# A minibinder for an IclR-type helix-turn-helix domain

A tryptophan in a loop stands out from the otherwise mostly helical binding site on this target, an HTH iclR-type domain-containing protein from Marinobacter. The binder is a 63-residue miniprotein. Every structure and binding effect described here is a computational prediction, not a measurement.

Target sequence: MSKSEATSPNRVVGTINAVVEIGFDGCSIDEIAKHAGITYHSARRALEALEAAGWVEELKQEGSNQRLWRPGKKVLGVSFAYQRHCLNRIHSIENEYTEVSGKRVKDEI

Starting binder: DSELSIRAQIFLPIYLGIAKELPFSEKGKKQFLRAASRNLRRIGGESPAVEEAIEEIRRELFQ

The predicted pose of the binder on its target:
């Protein structure tokens, strides 16, 4: 078990960028490595670290020679959480306006 | 109205999550910030919204 290895930040950013940009329907390690400009082995190691943390996911297909990778559930989760955070900030700004002005934003037509 | 592009809106929370979860040395934090900043500027352009997003990542890394 190789638990002491930490991939460099550049390999991690390059790998997650590749998976998010070209991997929604699945992408191979060779495609990731080419996109990120790193070696096959560097991409594999970054994928293992990201998979362990839930940022990427391997598509398991029995009998297939091609191992494909896609964005993990955390990618979708934080994207939805960010959208919700932005909506909350918008509502907070609207509430502040209403508290100060006595008017609702939707009534300023 | 400050706008962050759709692509940058996807990557910002990913970079923030990775910054929280993966251990980085002080040198590693700078390298990660540089790489993340380069990508955000590439996909979002030079805008105040992109620069604010980069600052959020910096705060997460260096607190």
């Amino acid at each position: 078990m190789s638990k002491s290895e930490a991939t460099s930040p550049n390999r991690v950013v390059g790998t997650i960028n590749a998976v998010v940009e070209i991997g929604f329907d699945g992408c191979s390690i060779d495609e990731i490595a080419k996109h990120a400009g790193i070696t096959y082995h560097s991409a594999r190691r970054a994928l293992e670290a990201l998979e362990a943390a839930g940022w990427v996911e391997e598509l398991k297909q029995e009998g297939s020679n091609q191992r494909l990778w896609r964005p993990g559930k955390k990618v979708l989760g934080v994207s939805f959480a960010y959208q919700r955070h932005c909506l909350n900030r918008i509502h907070s700004i609207e509430n502040e306006y209403t508290e100060v002005s006595g008017k609702r934003v939707k009534d300023e037509i | 109205d400050s706008e962050l592009s759709i692509r940058a809106q996807i990557f910002l929370p990913i970079y923030l999550g990775i910054a929280k979860e993966l251990p980085f040395s002080e040198k590693g934090k700078k390298q990660f910030l540089r790489a993340a900043s380069r990508n955000l500027r590439r996909i979002g352009g030079e805008s105040p919204a992109v620069e604010e997003a980069i600052e959020e990542i910096r705060r997460e890394l260096f607190q």

Each round mutates the parent sequence, meaning the best binder so far, and is compared with it.

## The first helix, near target Trp55 and Tyr82

Problem 1. Does p.Ile14Arg compromise predicted recognition of the target?

Solution. Yes, severely. Ile14, in the binder's first helix, rests against target Trp55. With arginine there, no reliable bound arrangement emerges, so its contacts are unknown. A long, charged side chain probably cannot be accommodated on this nonpolar surface. Ile14 stays.

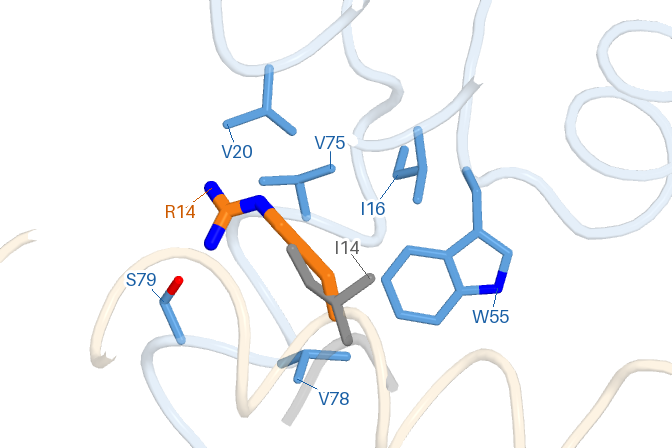
Binder p.Ile14Arg near target Val20, Trp55 and Val78, with the old side chain gray, the new one orange and target residues blue. Throughout, dashed lines are the polar contacts of just the one model drawn; some don't hold up in repeat predictions, and the text doesn't count them.

Problem 2. What does p.Pro13Leu do to predicted affinity?

Solution. It raises it. Leucine keeps proline's contacts with target Val78 and Tyr82, and binder Ile6 now meets Tyr82 too. Leucine plausibly covers this patch more fully, and it restores a backbone hydrogen-bond donor to the helix. Leu13 joins the parent sequence.

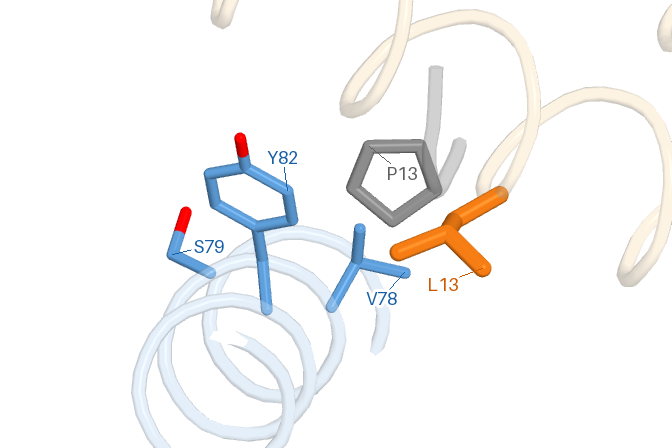
Binder p.Pro13Leu beside target Val78, Ser79 and Tyr82.

Problem 3. Would the p.Leu13Val variant be expected to lose grip on the target?

Solution. Yes, its predicted grip loosens. Valine still touches target Val78 but no longer reaches Tyr82, and binder Gln9 loses that ring as well. A shorter side chain, branched close to the backbone, seems less suited to spanning the two. Leu13 stays.

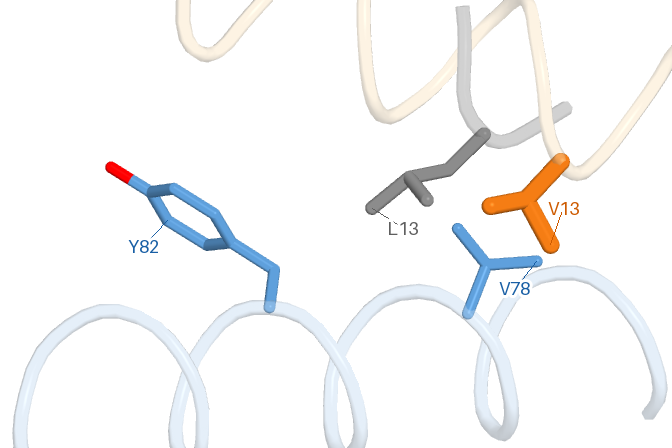
Binder p.Leu13Val beside target Val78 and Tyr82.

Problem 4. Is the p.Glu21Asp variant predicted to bind more strongly?

Solution. Yes, it appears to. At the end of the binder's first helix, glutamate hydrogen-bonds to target Trp55, forms a salt bridge with Lys74 and lies against both. Aspartate keeps the two polar links but nestles against target Ala53 instead. The shorter acid may make the same bonds with less flexibility to give up. Asp21 is carried forward.

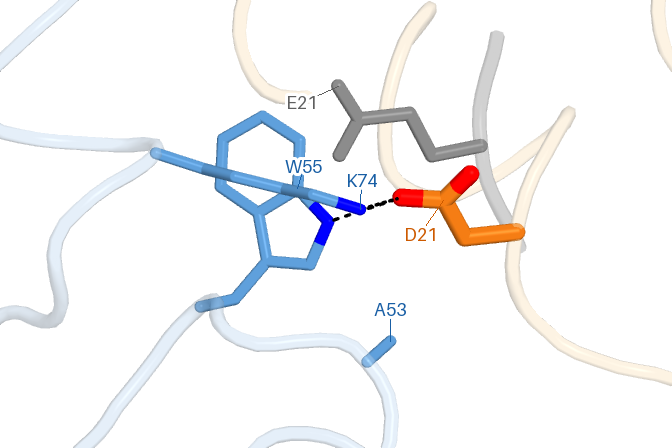
Binder p.Glu21Asp with target Ala53, Trp55 and Lys74.

## The loop between the helices

Problem 5. Does p.Leu22Phe + p.Phe24Trp make the binder bind better in the model?

Solution. Yes, predicted binding goes up. Leu22 touches target Val12 and Ala49, whereas Phe22 meets Ser4, Ala49, Leu50 and Ala53. Trp24 keeps phenylalanine's contact with target Pro9 and takes over Val12. Elsewhere, binder Ile14 gains target Val78, and binder Asn39 hydrogen-bonds to target Asn17. Larger rings probably cover more nonpolar surface, though this round cannot divide the credit. Both mutations enter the parent sequence.

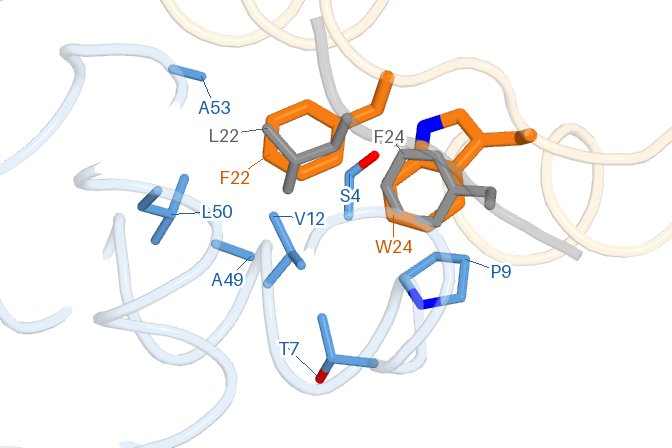
Binder p.Leu22Phe + p.Phe24Trp among target Ser4, Pro9, Val12, Ala49, Leu50 and Ala53.

## Along the first helix and into the loop

Problem 6. Judge the p.Gln9Leu + p.Ile10Phe variant: does predicted binding drop?

Solution. No, it holds steady. Binder Leu9 leans on target Tyr82, as glutamine does. Ile10 only grazes target Val78 and Tyr82, while Phe10 settles against Val20, Val75 and Val78. The contacts do not explain why this extra packing brings no gain. Neither mutation is kept.

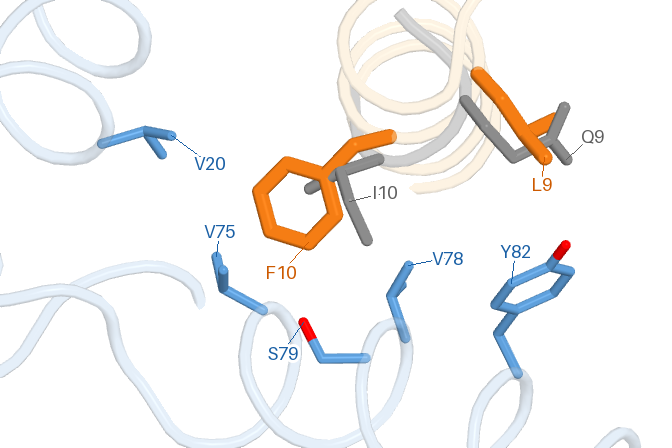
Binder p.Gln9Leu + p.Ile10Phe near target Val20, Val75, Val78 and Tyr82.

Problem 7. Does p.Gly17Ala compromise modelled recognition of the target?

Solution. Yes, predicted recognition suffers. Binder Gly17 scarcely brushes target Trp55, whereas alanine presses its methyl group against the ring. Alanine usually favors a helix, but here it may crowd the tryptophan and keep the helix from sitting close. Gly17 stays.

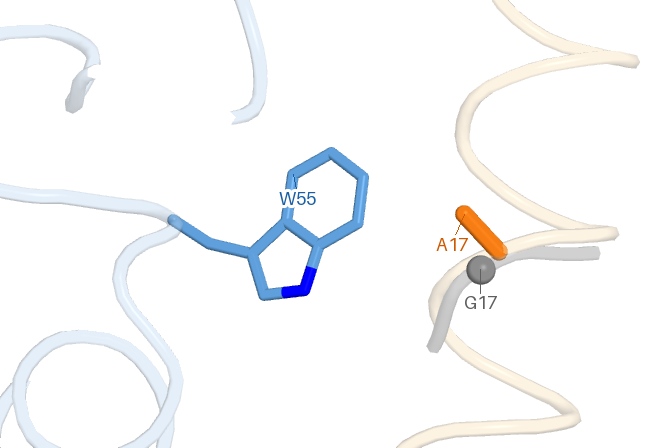
Binder p.Gly17Ala facing target Trp55.

Problem 8. What does p.Phe22Trp do to computed affinity?

Solution. It reduces it. In the binder's loop, tryptophan retains phenylalanine's contacts with target Ala49, Leu50 and Ala53 but loses Ser4. The double ring is probably too bulky to sit well here. The parent sequence keeps Phe22.

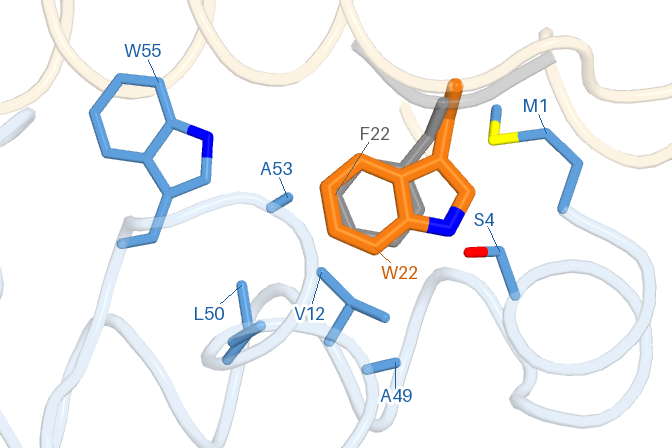
Binder p.Phe22Trp near target Ser4, Ala49, Leu50 and Ala53.

## The binder's N-terminal end

Problem 9. Would the p.Glu3Arg variant be expected to lose grip?

Solution. No, its predicted grip stays about the same. Binder Glu3, just before the first helix, makes only glancing contact with target Arg89. Arginine puts a like charge nearby, but water may screen the repulsion at this edge of the interface. Glu3 stays.

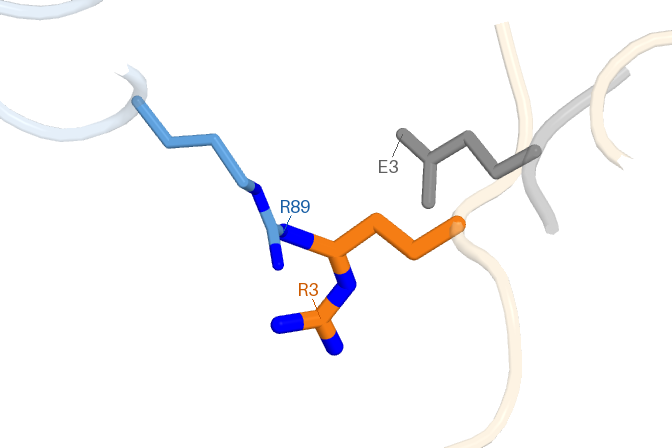
Binder p.Glu3Arg near target Arg89.

Problem 10. Is the p.Phe11Tyr variant predicted to bind more strongly?

Solution. No, it appears comparable. Phe11, in the first helix, lies across target Asn17, Val20 and Glu21. Tyrosine adds a hydrogen bond to that glutamate but leaves Val20. Binder Ile14 also loses Val20, and binder Asn39 loses its bond to Asn17. Gains and losses may cancel, and Phe11 stays.

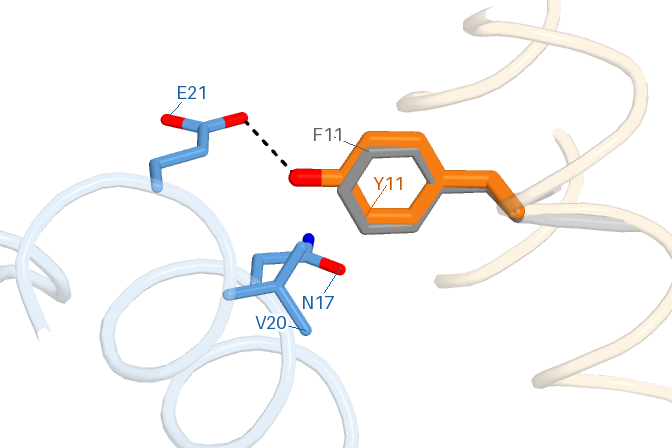
Binder p.Phe11Tyr against target Asn17, Val20 and Glu21.

Problem 11. Does p.Ile10Phe + p.Phe11Tyr give better predicted binding?

Solution. No, it stays about the same. Phe10 again reaches target Val20, Val75 and Val78. Tyr11 bonds to target Glu21, this time keeping all of phenylalanine's contacts. However, the links from binder Ile6, Ile14 and Asn39 to target Tyr82, Val20 and Asn17, respectively, disappear. New contacts seem merely to replace old ones, and the parent sequence is unchanged.

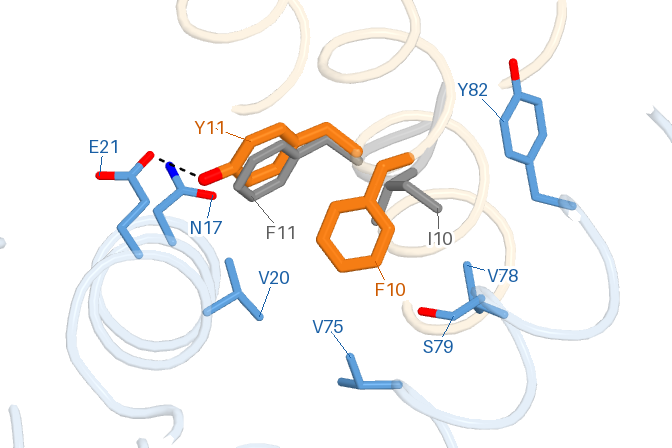
Binder p.Ile10Phe + p.Phe11Tyr near target Asn17, Val20, Glu21, Val75 and Val78.

## The loop and the helices on either side

Problem 12. Judge the p.Pro23Gly variant: does computed binding drop?

Solution. No, it holds steady. Pro23, in the binder's loop, only skims target Ser4 and Glu5, and glycine makes no lasting contact. There is apparently little to lose, even with a more flexible backbone. Pro23 stays.

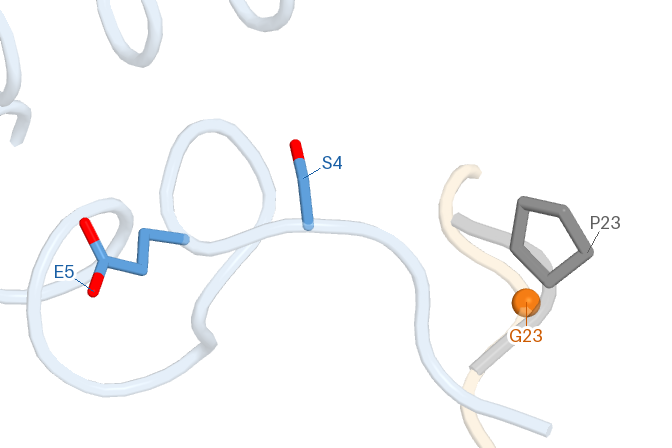
Binder p.Pro23Gly near target Ser4 and Glu5.

Problem 13. Does p.Arg7Gln + p.Ala36Met compromise predicted recognition?

Solution. Yes, it does. Arg7, in the first helix, forms a salt bridge with target Glu21, which neutral glutamine hardly reaches. In the second helix, Met36 only brushes target Val13, just as alanine does. The lost charge pair is the likelier cause, but neither mutation is tested alone. Both are discarded.

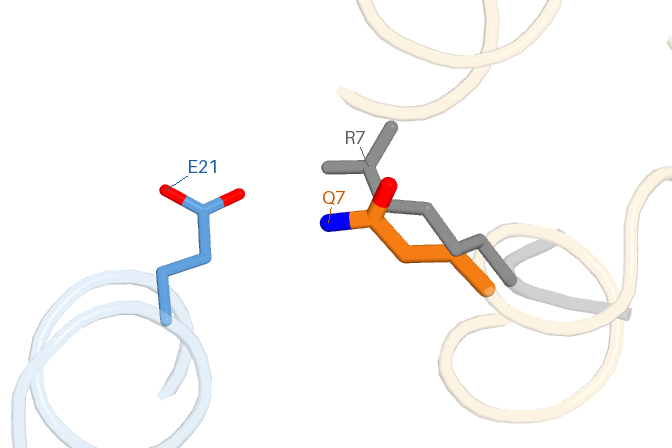
Binder p.Arg7Gln beside target Glu21.

Problem 14. What does p.Phe22Leu do to predicted affinity?

Solution. It leaves it about the same. Leucine keeps target Ala49 and Leu50, gives up Ser4 and Ala53, and picks up Val12, which binder Phe32 also gains. Binder Phe11, Ile14 and Trp24 lose target Glu21, Val20 and Pro9, respectively. Since this variant undoes half of round 5 at no clear cost, Trp24 probably supplies most of that round's gain. The parent sequence retains Phe22.

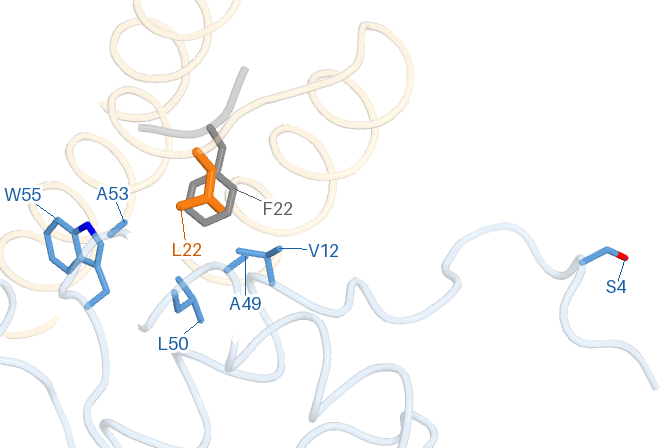
Binder p.Phe22Leu among target Ser4, Val12, Ala49, Leu50 and Ala53.

Problem 15. Would the p.Ile14Val + p.Phe22Gly variant be expected to lose grip?

Solution. Yes, its predicted grip loosens greatly. Ile14 meets target Val20, Trp55 and Val78, but valine meets only Val75. Gly22 holds none of phenylalanine's contacts, and binder Trp24 slips off target Val12. Trimming both side chains probably leaves nonpolar surface unfilled, though their shares of the loss are unknown. Neither mutation is kept.

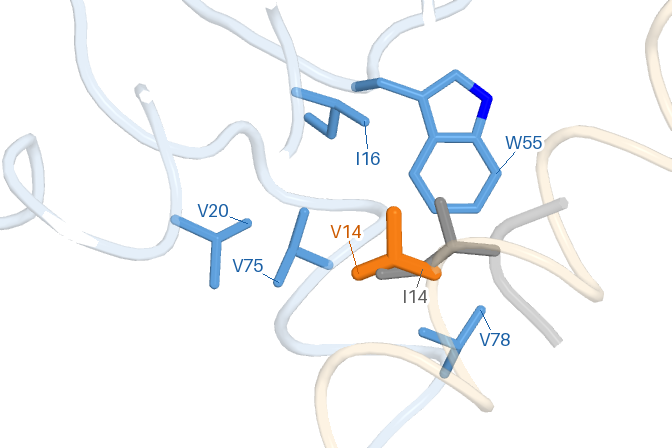
Binder p.Ile14Val near target Val20, Trp55, Val75 and Val78.

Problem 16. Is the p.Phe32Tyr + p.Ala35Ser variant predicted to bind more strongly?

Solution. No, it appears comparable. In the second helix, Tyr32 rests on target Pro9 and Val13, as phenylalanine does. Ser35 keeps alanine's contact with Val13 and turns simple contact with target Asn10 into a hydrogen bond, while binder Asn39 loses its bond to target Asn17. The exchange looks roughly even, and the parent sequence stands.

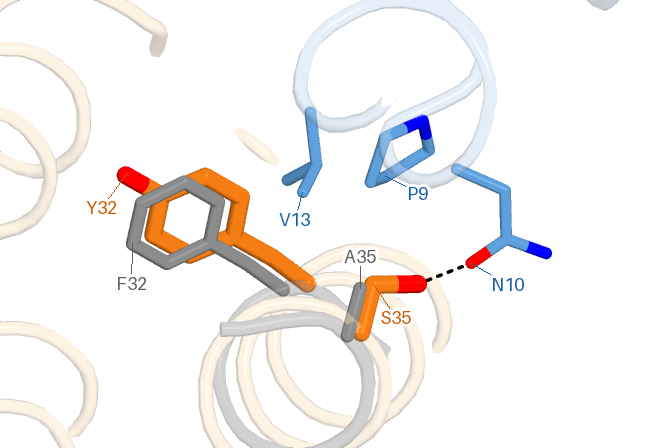
Binder p.Phe32Tyr + p.Ala35Ser against target Pro9, Asn10 and Val13.

## The whole interface

The best design carries p.Pro13Leu + p.Glu21Asp + p.Leu22Phe + p.Phe24Trp. It is predicted to bind far better than the starting binder, with a confidently modelled interface.

Final binder: DSELSIRAQIFLLIYLGIAKDFPWSEKGKKQFLRAASRNLRRIGGESPAVEEAIEEIRRELFQ

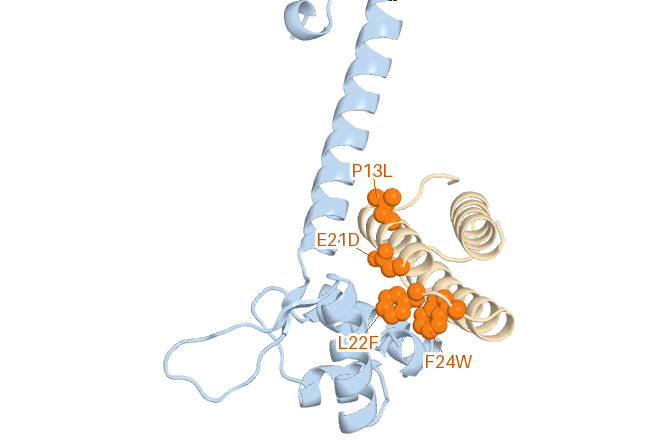
The final complex, with the target pale blue, the binder pale orange and side chains that differ from the start as orange spheres.

The predictions favor a closely fitted nonpolar core around target Trp55, made by binder Ile14 and Ile18, with glycine leaving room at position 17. They prefer leucine at binder position 13 for target Val78 and Tyr82. In the loop, they favor tryptophan at 24 over target Pro9 and Val12, and phenylalanine or leucine at 22 against target Ala49 and Leu50. Binder Phe11, Tyr15, Phe32 and Ala35 cover the target helix that carries Val13 and Asn17, with tyrosine tolerated at 11 and 32 and serine at 35.

Around this core, the predictions favor a short acid at binder position 21, bonded to target Trp55 and Lys74, and probably an arginine at 7 to pair with target Glu21. They disfavor arginine at 14, valine at 13, even a methyl group at 17, tryptophan at 22, and shrinking 14 and 22 together. The changes tried at binder positions 3, 9, 10 and 23 make little predicted difference.